Nanobody design against bacterial integration host factor subunit beta

The starting design was a 125-residue nanobody modelled against the beta subunit of integration host factor, a bacterial DNA-bending protein. Its CDR2 lay along a target helix, while CDR3 reached across hydrophobic helical surface to the edge of a strand. The structures here are predictions, and every verdict on binding was computed from them, not measured.

Target sequence: MTRSDLINRLCQLHPEMDHQLIEGAVSIFFLEIVSTLQRDDRVELRGLGSFCLRKREKRMARNPKTGEPVPVEEKWIPFFKAGKKLRVAINQKSPS

Starting nanobody: QVQLVETGGGLVQAGGSLRLSCAASGRTSSIKLMAWFRQAPGTEREFVALISREGVPLYADSVKGRFVISRDNDKNMAYLQMNSLKSEDTAIYYCGAAGGLDLLALSKESFYDYWGQGTQVTVSS

A model of the two together, with the target as the first chain:
């Protein structure tokens, strides 16, 4: 599903909402997540969870083709921590 | 904790302009969105405009092209420049702020965690 597909689906689900408002909301959603992480801060996505940065420690991994150890440098990665509501929802059977 | 204070309301002739200010204080680094809502007597609070921390604005259709929202993150201020005012713009204007994100709730009153006391804007014909 692309960004355009998401916008189109939201417009279909919410015909009462102005199309331009939906487009802007989607843009804000993704842009604000990125910018918050760039500031090494946390952003809460209400009802879903939060994004923050997590440090990945320098380590030795293995080349999947040769088995040889290769160094993996220390770096910051985006990390999503699912909230309780989402964790409960994904462990339920498919709704009917 | 975040506190919001609106200023700049008043009486203005139709076709005139006003600039509203919203000063935020407290834990302002947590603010992701700032918004203006308005409430006329006997109505629900309605969305006017919002601006993200990155400066992306959104407007209600009724004010688009007439109102300009802006934000100064360093001063913890949001502004609403209101031009070409009409009598139907008469309302109490409230500044709101939110620390989290949601995809479709950004224009809803219930999304915002903090509110100011409001400032009256009256447009005479």
């Amino acid at each position: 599903m692309t960004r355009s597909d998401l916008i189109n689906r939201l417009c279909q689900l919410h015909p009462e909402m102005d199309h331009q408002l939906i487009e802007g909301a989607v843009s804000i959603f993704f842009l604000e997540i990125v910018s918050t992480l760039q500031r090494d801060d946390r952003v809460e996505l209400r009802g879903l969870g939060s994004f923050c940065l997590r440090k990945r420690e320098k380590r030795m991994a293995r080349n999947p083709k040769t088995g040889e150890p290769v160094p993996v440098e220390e770096k910051w990665i985006p990390f999503f921590k699912a909230g309780k509501k989402l964790r409960v929802a994904i462990n339920q059977k498919s709704p009917s | 904790q975040v506190q919001l204070v609106e200023t700049g309301g008043g009486l203005v002739q139709a076709g005139g302009s006003l600039r509203l200010s919203c000063a935020a204080s407290g834990r302002t680094s947590s603010i992701k969105l700032m918004a203006w809502f308005r409430q006329a007597p006997g109505t629900e609070r309605e969305f006017v405009a919002l601006i993200s921390r990155e400066g992306v604005p959104l407007y209600a259709d009724s004010v688009k092209g007439r109102f300009v929202i802006s934000r100064d993150n360093d001063k913890n201020m949001a502004y609403l420049q209101m031009n070409s005012l009409k009598s139907e713009d008469t309302a109490i204007y409230y500044c709101g702020a939110a620390g989290g994100l949601d995809l479709l709730a950004l224009s809803k009153e219930s999304f915002y965690d903090y509110w100011g006391q409001g400032t009256q804007v009256t447009v005479s014909s």

Numbering runs sequentially along each chain, without an antibody scheme. Mutations always refer to the binder.

The first variant was R53K+E54W in CDR2. Arg53 had lain against target Arg39, while Glu54 formed a salt bridge with that arginine and hydrogen-bonded to target Ser35. Predicted affinity fell sharply, and no reliable binding mode emerged. A bulky tryptophan may suit this polar patch poorly, though the lysine could share the blame.

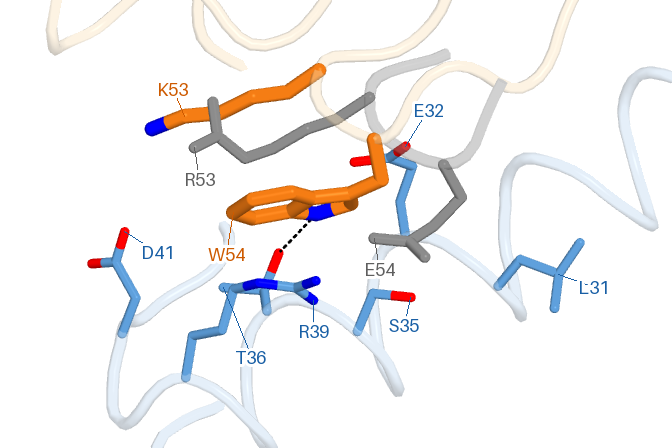
R53K+E54W near target Glu32, Ser35 and Arg39, with old side chains gray, new ones orange and target residues blue. These views use one predicted model apiece and draw its polar contacts as dashes; the text goes by what most predictions agree on, which may be fewer bonds.

G99L+D102S+L106I changed CDR3 of the starting design. Gly99 and Asp102 had only grazed the target, and Leu106 rested on target Ala25 and Ile28. The set was predicted to be helpful and became the running best. Ile106 kept the Ala25 contact and binder Leu104 reached target Ile22, while binder Lys32 lost its salt bridge to target Asp41. Removing a charge beside target Phe29 may have helped, but the contacts offer no clear explanation.

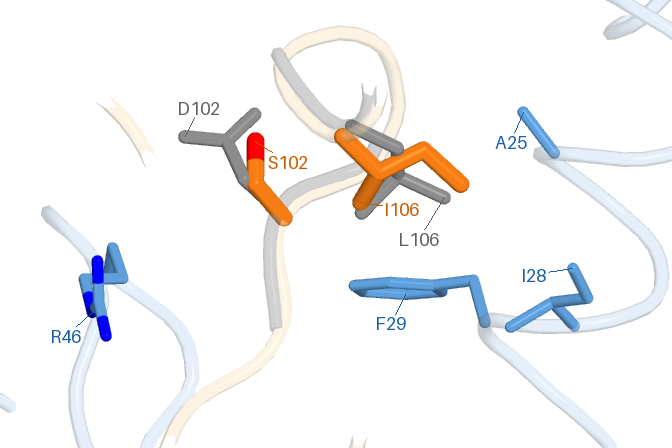
L106I and D102S beside target Ala25, Ile28, Phe29 and Arg46.

In K32E+V56F, the outgoing CDR1 lysine had touched target Thr36 and Val43, and the CDR2 valine target Ile28. Predicted affinity rose, and both mutations were carried forward. Phe56 spread over target Leu31, Glu32 and Ser35, and binder Arg53 gained a salt bridge to target Asp41. The ring's broader coverage plausibly outweighed placing the binder's new Glu32 against the target's own Glu32, although neither mutation was tried alone.

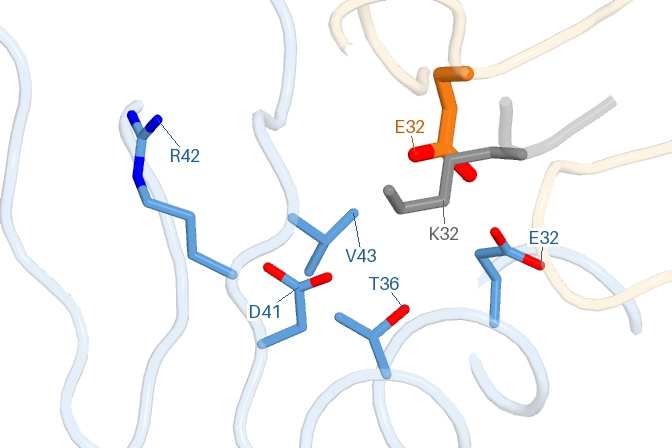
K32E among target Glu32, Thr36, Asp41 and Val43.

E32Y+P57I+D113E replaced that glutamate, a proline at the fringe of target Ile28, and an aspartate paired with target Arg46. It was predicted to be very harmful. Tyr32 hydrogen-bonded to the backbone of target Glu44, but Glu113 made no lasting contact and binder Arg53 let go of target Asp41. The lost salt bridges may account for the decline.

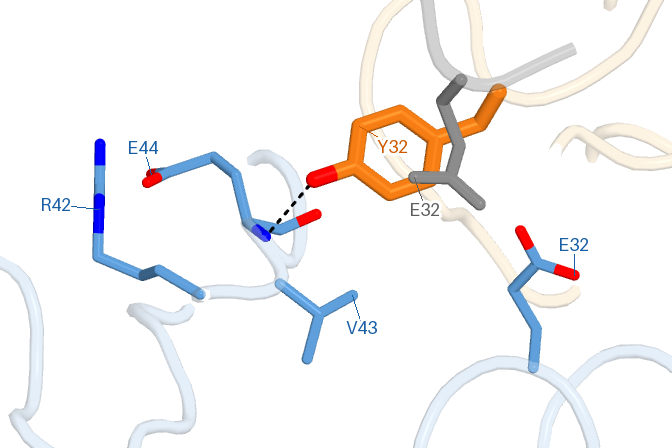
E32Y beside target Glu32, Arg42, Val43 and Glu44.

F56M+L58W+L101D altered the phenylalanine and two leucines. Leu58 had covered target Leu21, Gly24, Ala25 and Ile28. Leu101 had nestled among target Phe29, Val43 and Leu45, its backbone hydrogen-bonded to that of target Glu44 and Arg46. Predicted affinity dropped steeply, leaving the complex poorly defined. Burying aspartate in a hydrophobic site would be costly, and tryptophan may have crowded the helix.

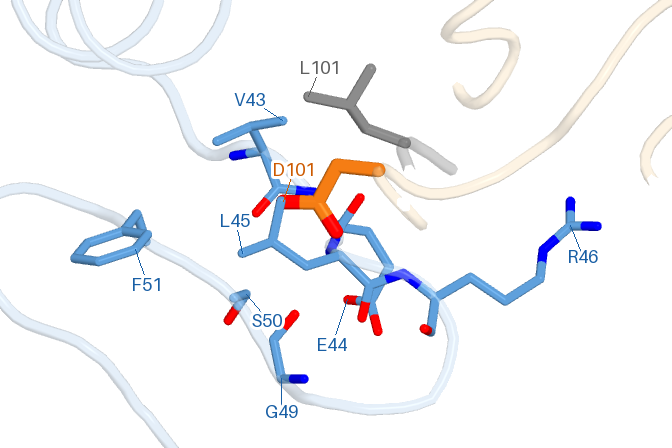
L101D, overlaid on the earlier design's pose, near target Val43, Glu44, Leu45 and Arg46.

L58V+Y59M+F111Q shortened the helix-facing leucine and replaced Tyr59, which skimmed target Leu21, and Phe111, which leaned on target Arg46. The combination was predicted to be strongly harmful, and the model could not place the binder with confidence. Valine may fall short of the helix, and glutamine offers arginine no aromatic face.

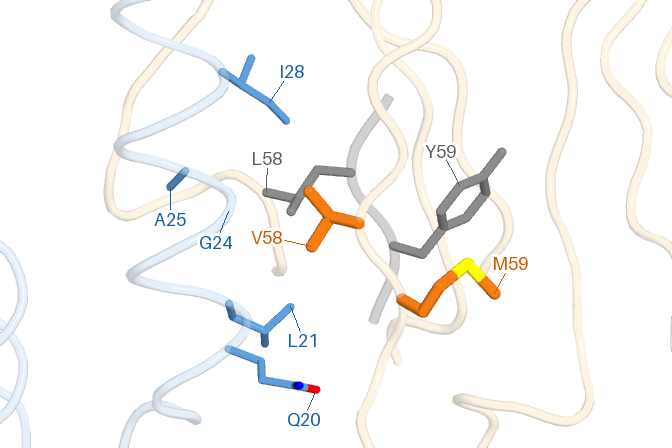
L58V+Y59M facing target Leu21, Gly24, Ala25 and Ile28.

Next came E32R+E54V+L101I. Binder Glu32 had faced a like charge, Glu54 had bonded with target Ser35 and Arg39, and Leu101 sat by the strand. A large fall in predicted affinity followed. Arg32 formed a salt bridge with target Glu32 and Ile101 kept the backbone pairing, but Val54 lost the bonds to Ser35 and Arg39, and binder Phe56 shifted off target Glu32 and Ser35. The new charge pair apparently could not repay the disruption to CDR2.

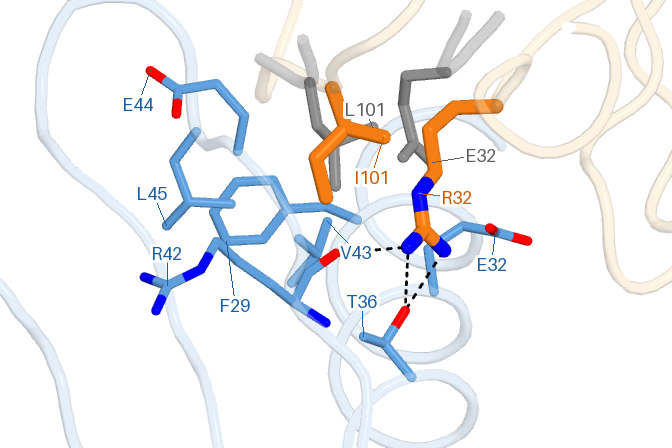
L101I and E32R with target Phe29, Glu32, Thr36, Val43 and Leu45.

S52W+L104I exchanged a serine hydrogen-bonded to target Glu32 and a leucine touching target Leu10, His14 and Ile22. Predicted affinity was far lower, with no dependable docking. Tryptophan probably cannot fit where the small hydroxyl did; isoleucine's share is unknown.

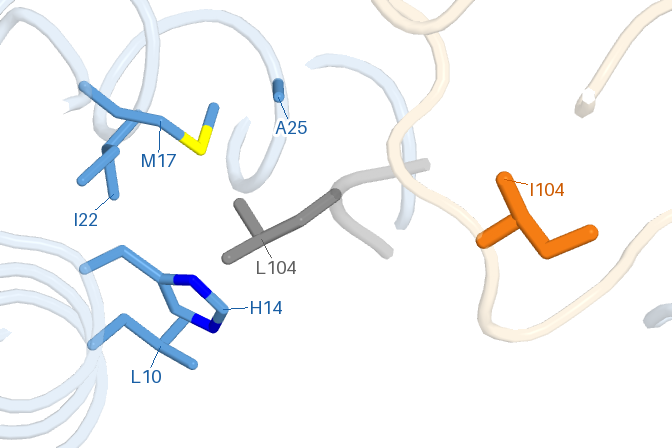
L104I, superposed on the earlier design's pose, near target Leu10, His14 and Ile22.

L58S+L103F involved the CDR2 leucine on the helix and a CDR3 leucine lodged against target Leu10, Val26 and Phe29. This pair was predicted to be very harmful, and the binder's position became uncertain. Serine would give up hydrophobic coverage, while phenylalanine might overfill its site.

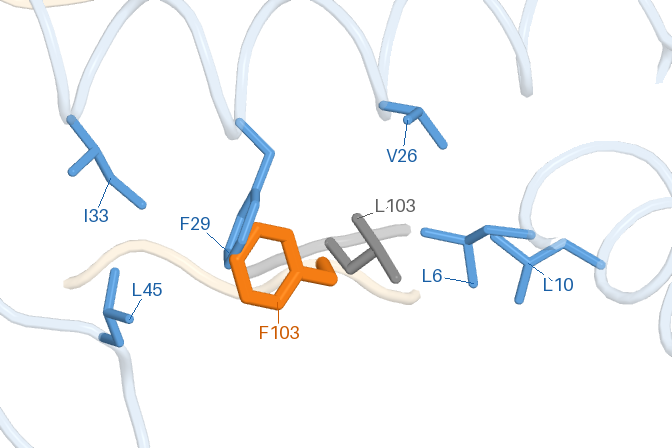
L103F, laid onto the earlier design's pose, among target Leu10, Val26 and Phe29.

F56L+P57S+S107R removed the ring lying over target Leu31, Glu32 and Ser35, the peripheral proline, and a serine that brushed target Met17 and Leu21. Predicted affinity declined greatly, and no convincing complex formed. Leucine may cover less of the helix, and arginine would bring charge to a nonpolar patch.

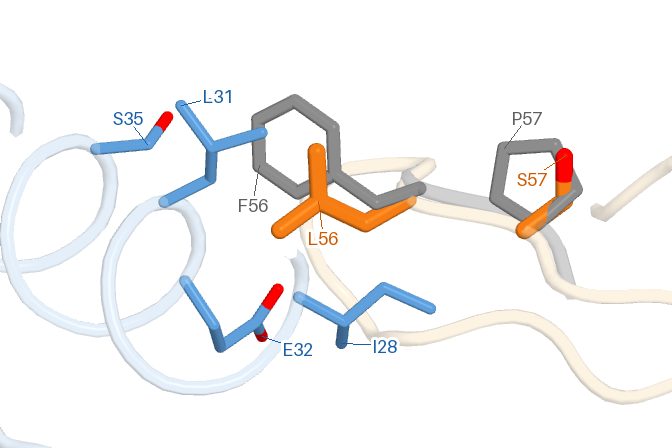
F56L+P57S, placed on the earlier design's pose, beside target Ile28, Leu31, Glu32 and Ser35.

E32Y+L101R+F111Y changed the residues that met target Glu32, the hydrophobic strand site and target Arg46, respectively. The prediction was for severe harm, with the binding mode unresolved. A long, charged arginine in place of Leu101 is a likely cause, though it was not isolated.

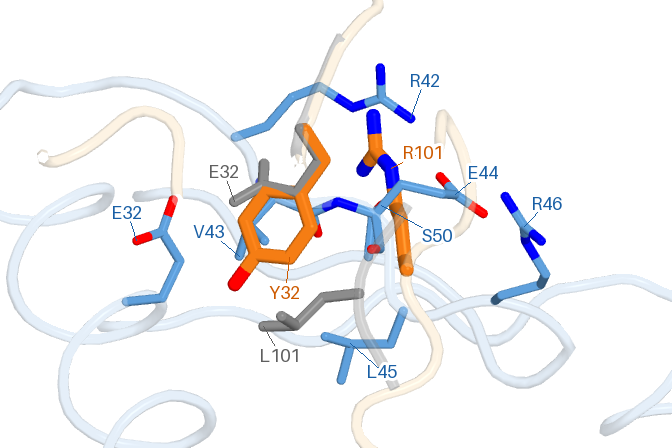
L101R and E32Y, overlaid on the earlier design's pose, near target Glu32, Val43 and Leu45.

E54N+P57A+S107T replaced a glutamate that paired with target Arg39 but also sat near target Glu32, along with the lightly engaged Pro57 and Ser107. Predicted affinity rose, making this the running best. Asn54 hydrogen-bonded to target Glu32, Thr36 and Arg39, Thr107 settled against target Leu21, and Ala57 stayed peripheral. A neutral amide can bond to both acidic and basic neighbours without repulsion, which may explain the gain together with threonine's added methyl.

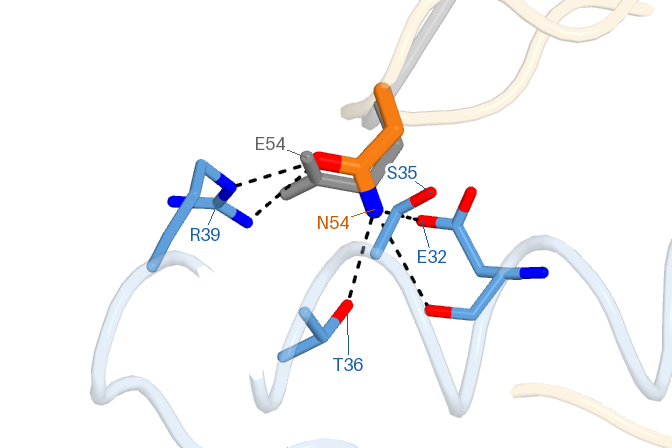
E54N with target Glu32, Ser35, Thr36 and Arg39.

On this new background, E32Y+Y59V replaced the glutamate facing target Glu32 and the tyrosine at the margin of target Leu21. It was predicted to be highly harmful. Tyr32 hydrogen-bonded to the target backbone from Arg42 to Glu44, but binder Ser52 and Arg53 each lost contact of some kind with target Glu32. As in the earlier docked Tyr32 variant, gains at the strand came with losses in CDR2, hinting at a trade-off.

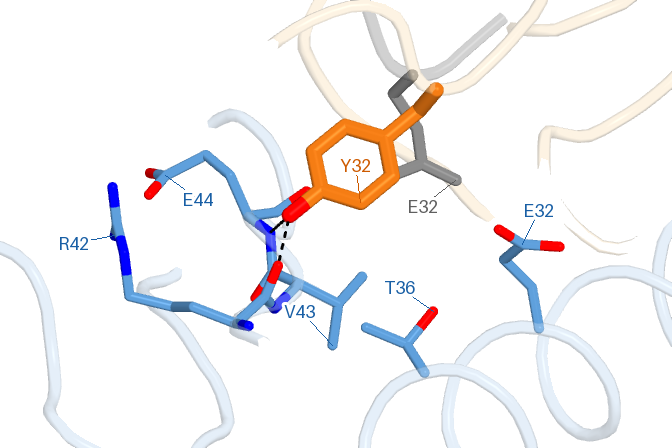
E32Y near target Glu32, Arg42, Val43 and Glu44.

L58G+L101T took out the leucines covering target Leu21 to Ile28 and target Phe29, Val43 and Leu45. Predicted affinity plunged, and no trustworthy placement was found. Glycine and threonine would presumably leave both hydrophobic sites underfilled.

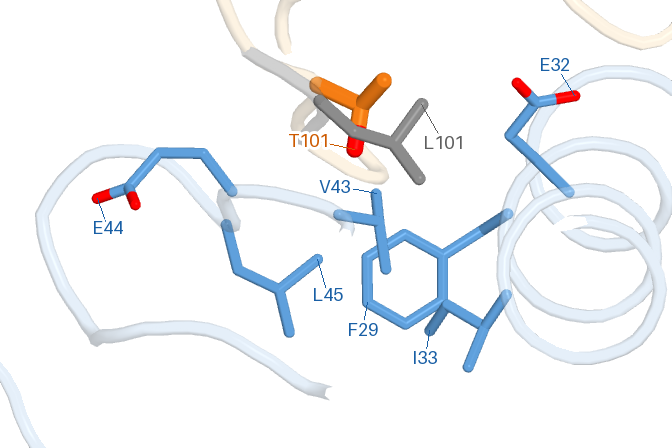
L101T, superposed on the earlier design's pose, beside target Phe29, Val43 and Leu45.

L99Y+L101I+F111E worked along the target strand, where Leu99 had made glancing contact with target Glu44 and Arg46, Leu101 was tucked in, and Phe111 rested on Arg46. Predicted affinity fell, though less drastically. Tyr99 lay against target Glu44 and Arg46, Ile101 preserved the leucine's contacts, and Glu111 added a salt bridge to Arg46. These contacts do not explain the loss.

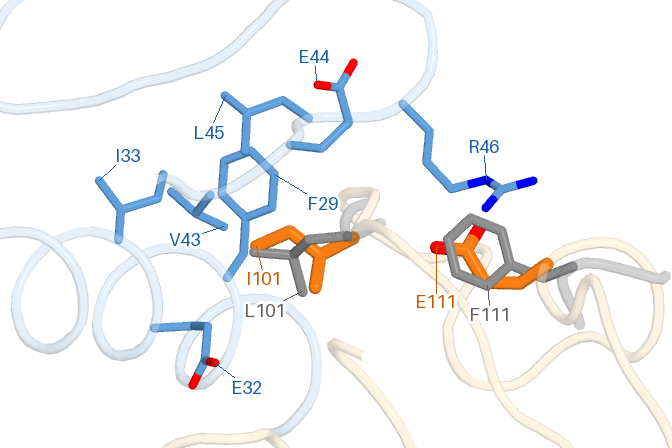
L101I and F111E with target Phe29, Val43, Leu45 and Arg46.

L101I+L104G+T107S changed the leucine by the strand, the leucine on target Leu10, His14 and Ile22, and the threonine on target Leu21. It was predicted to be very harmful and gave no credible bound arrangement. Since Ile101 had docked in other variants, stripping side-chain bulk from 104 and 107 seems the likelier cause.

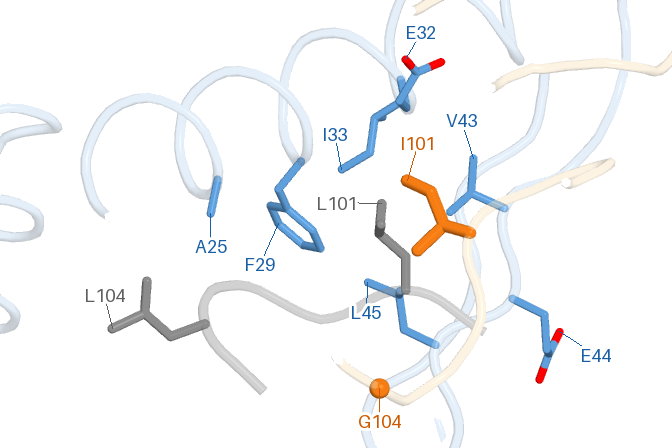
L101I and L104G, with target Ala25, Phe29, Val43 and Leu45.

L101N+S102R+L103Y rewrote a CDR3 stretch that converged on target Phe29, closely through the leucines and marginally through the serine. Predicted affinity dropped heavily, with the docking left in doubt. Polar and charged groups probably suit this hydrophobic surface badly.

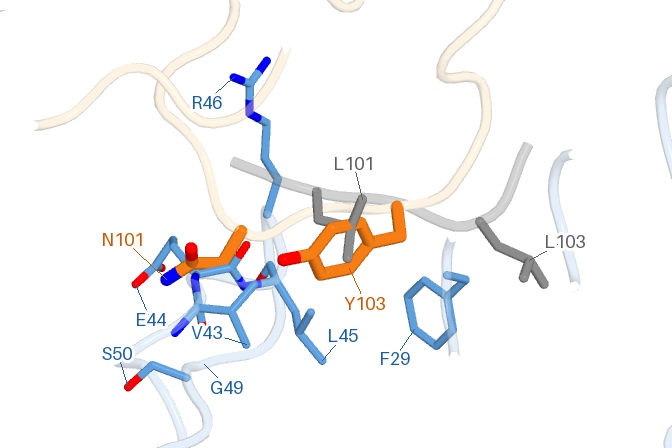
L103Y and L101N, laid onto the earlier design's pose, near target Phe29, Val43 and Leu45.

L50F+R53K+F56W replaced a leucine just reaching target Ile28, the arginine paired with target Asp41, and the phenylalanine spanning target Ile28 to Ser35. The mutations were predicted to be strongly harmful, and the complex could not be modelled reliably. Larger rings may have crowded the helix, and lysine may not reproduce arginine's bonding geometry.

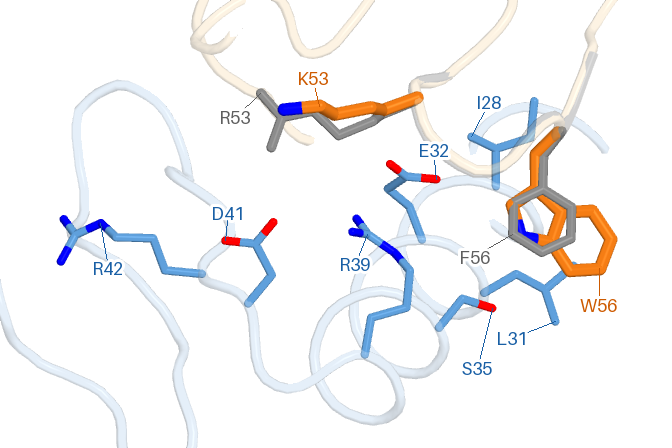
F56W and R53K, overlaid on the earlier design's pose, near target Ile28, Glu32, Arg39 and Asp41.

The best design overall was the one produced by E54N+P57A+S107T, carrying K32E+E54N+V56F+P57A+G99L+D102S+L106I+S107T relative to the start. Its interface was modelled with confidence, and its predicted affinity was far above the starting design's.

Final nanobody: QVQLVETGGGLVQAGGSLRLSCAASGRTSSIELMAWFRQAPGTEREFVALISRNGFALYADSVKGRFVISRDNDKNMAYLQMNSLKSEDTAIYYCGAALGLSLLAITKESFYDYWGQGTQVTVSS

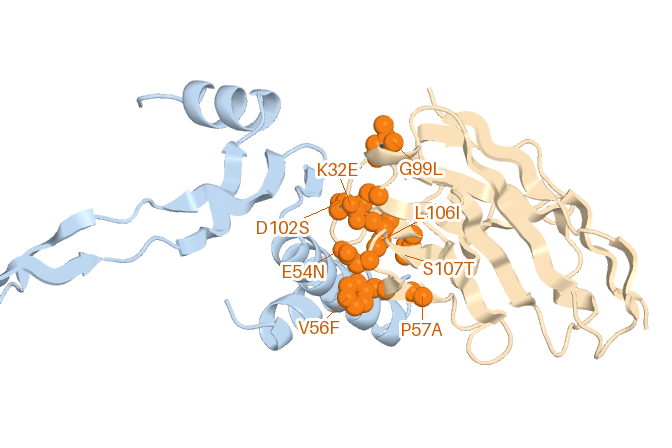
The whole final complex, target pale blue and binder pale orange, with side chains that differ from the start as orange spheres.

The predictions favor a binder that covers this target's hydrophobic surface with closely fitting side chains. Leucine suited binder position 58 over target Leu21 to Ile28, positions 103 and 104 around target Leu10, and position 101 by target Phe29, Val43 and Leu45, where its backbone also paired with the strand. Phenylalanine at 56 and threonine at 107 extended that coverage. At the polar edge, the favored binder residues were a small Ser52 for target Glu32, a neutral Asn54 between target Glu32 and Arg39, Arg53 for target Asp41, and Phe111 with Asp113 for target Arg46.

The models argue against polar or charged residues at binder position 101, against shrinking or enlarging the leucines, and against tryptophan in CDR2. Tyrosine or arginine at binder position 32 appeared only in poorer designs, despite attractive new bonds. Because mutations always came in groups, these preferences are inferences about combinations more than verdicts on single residues.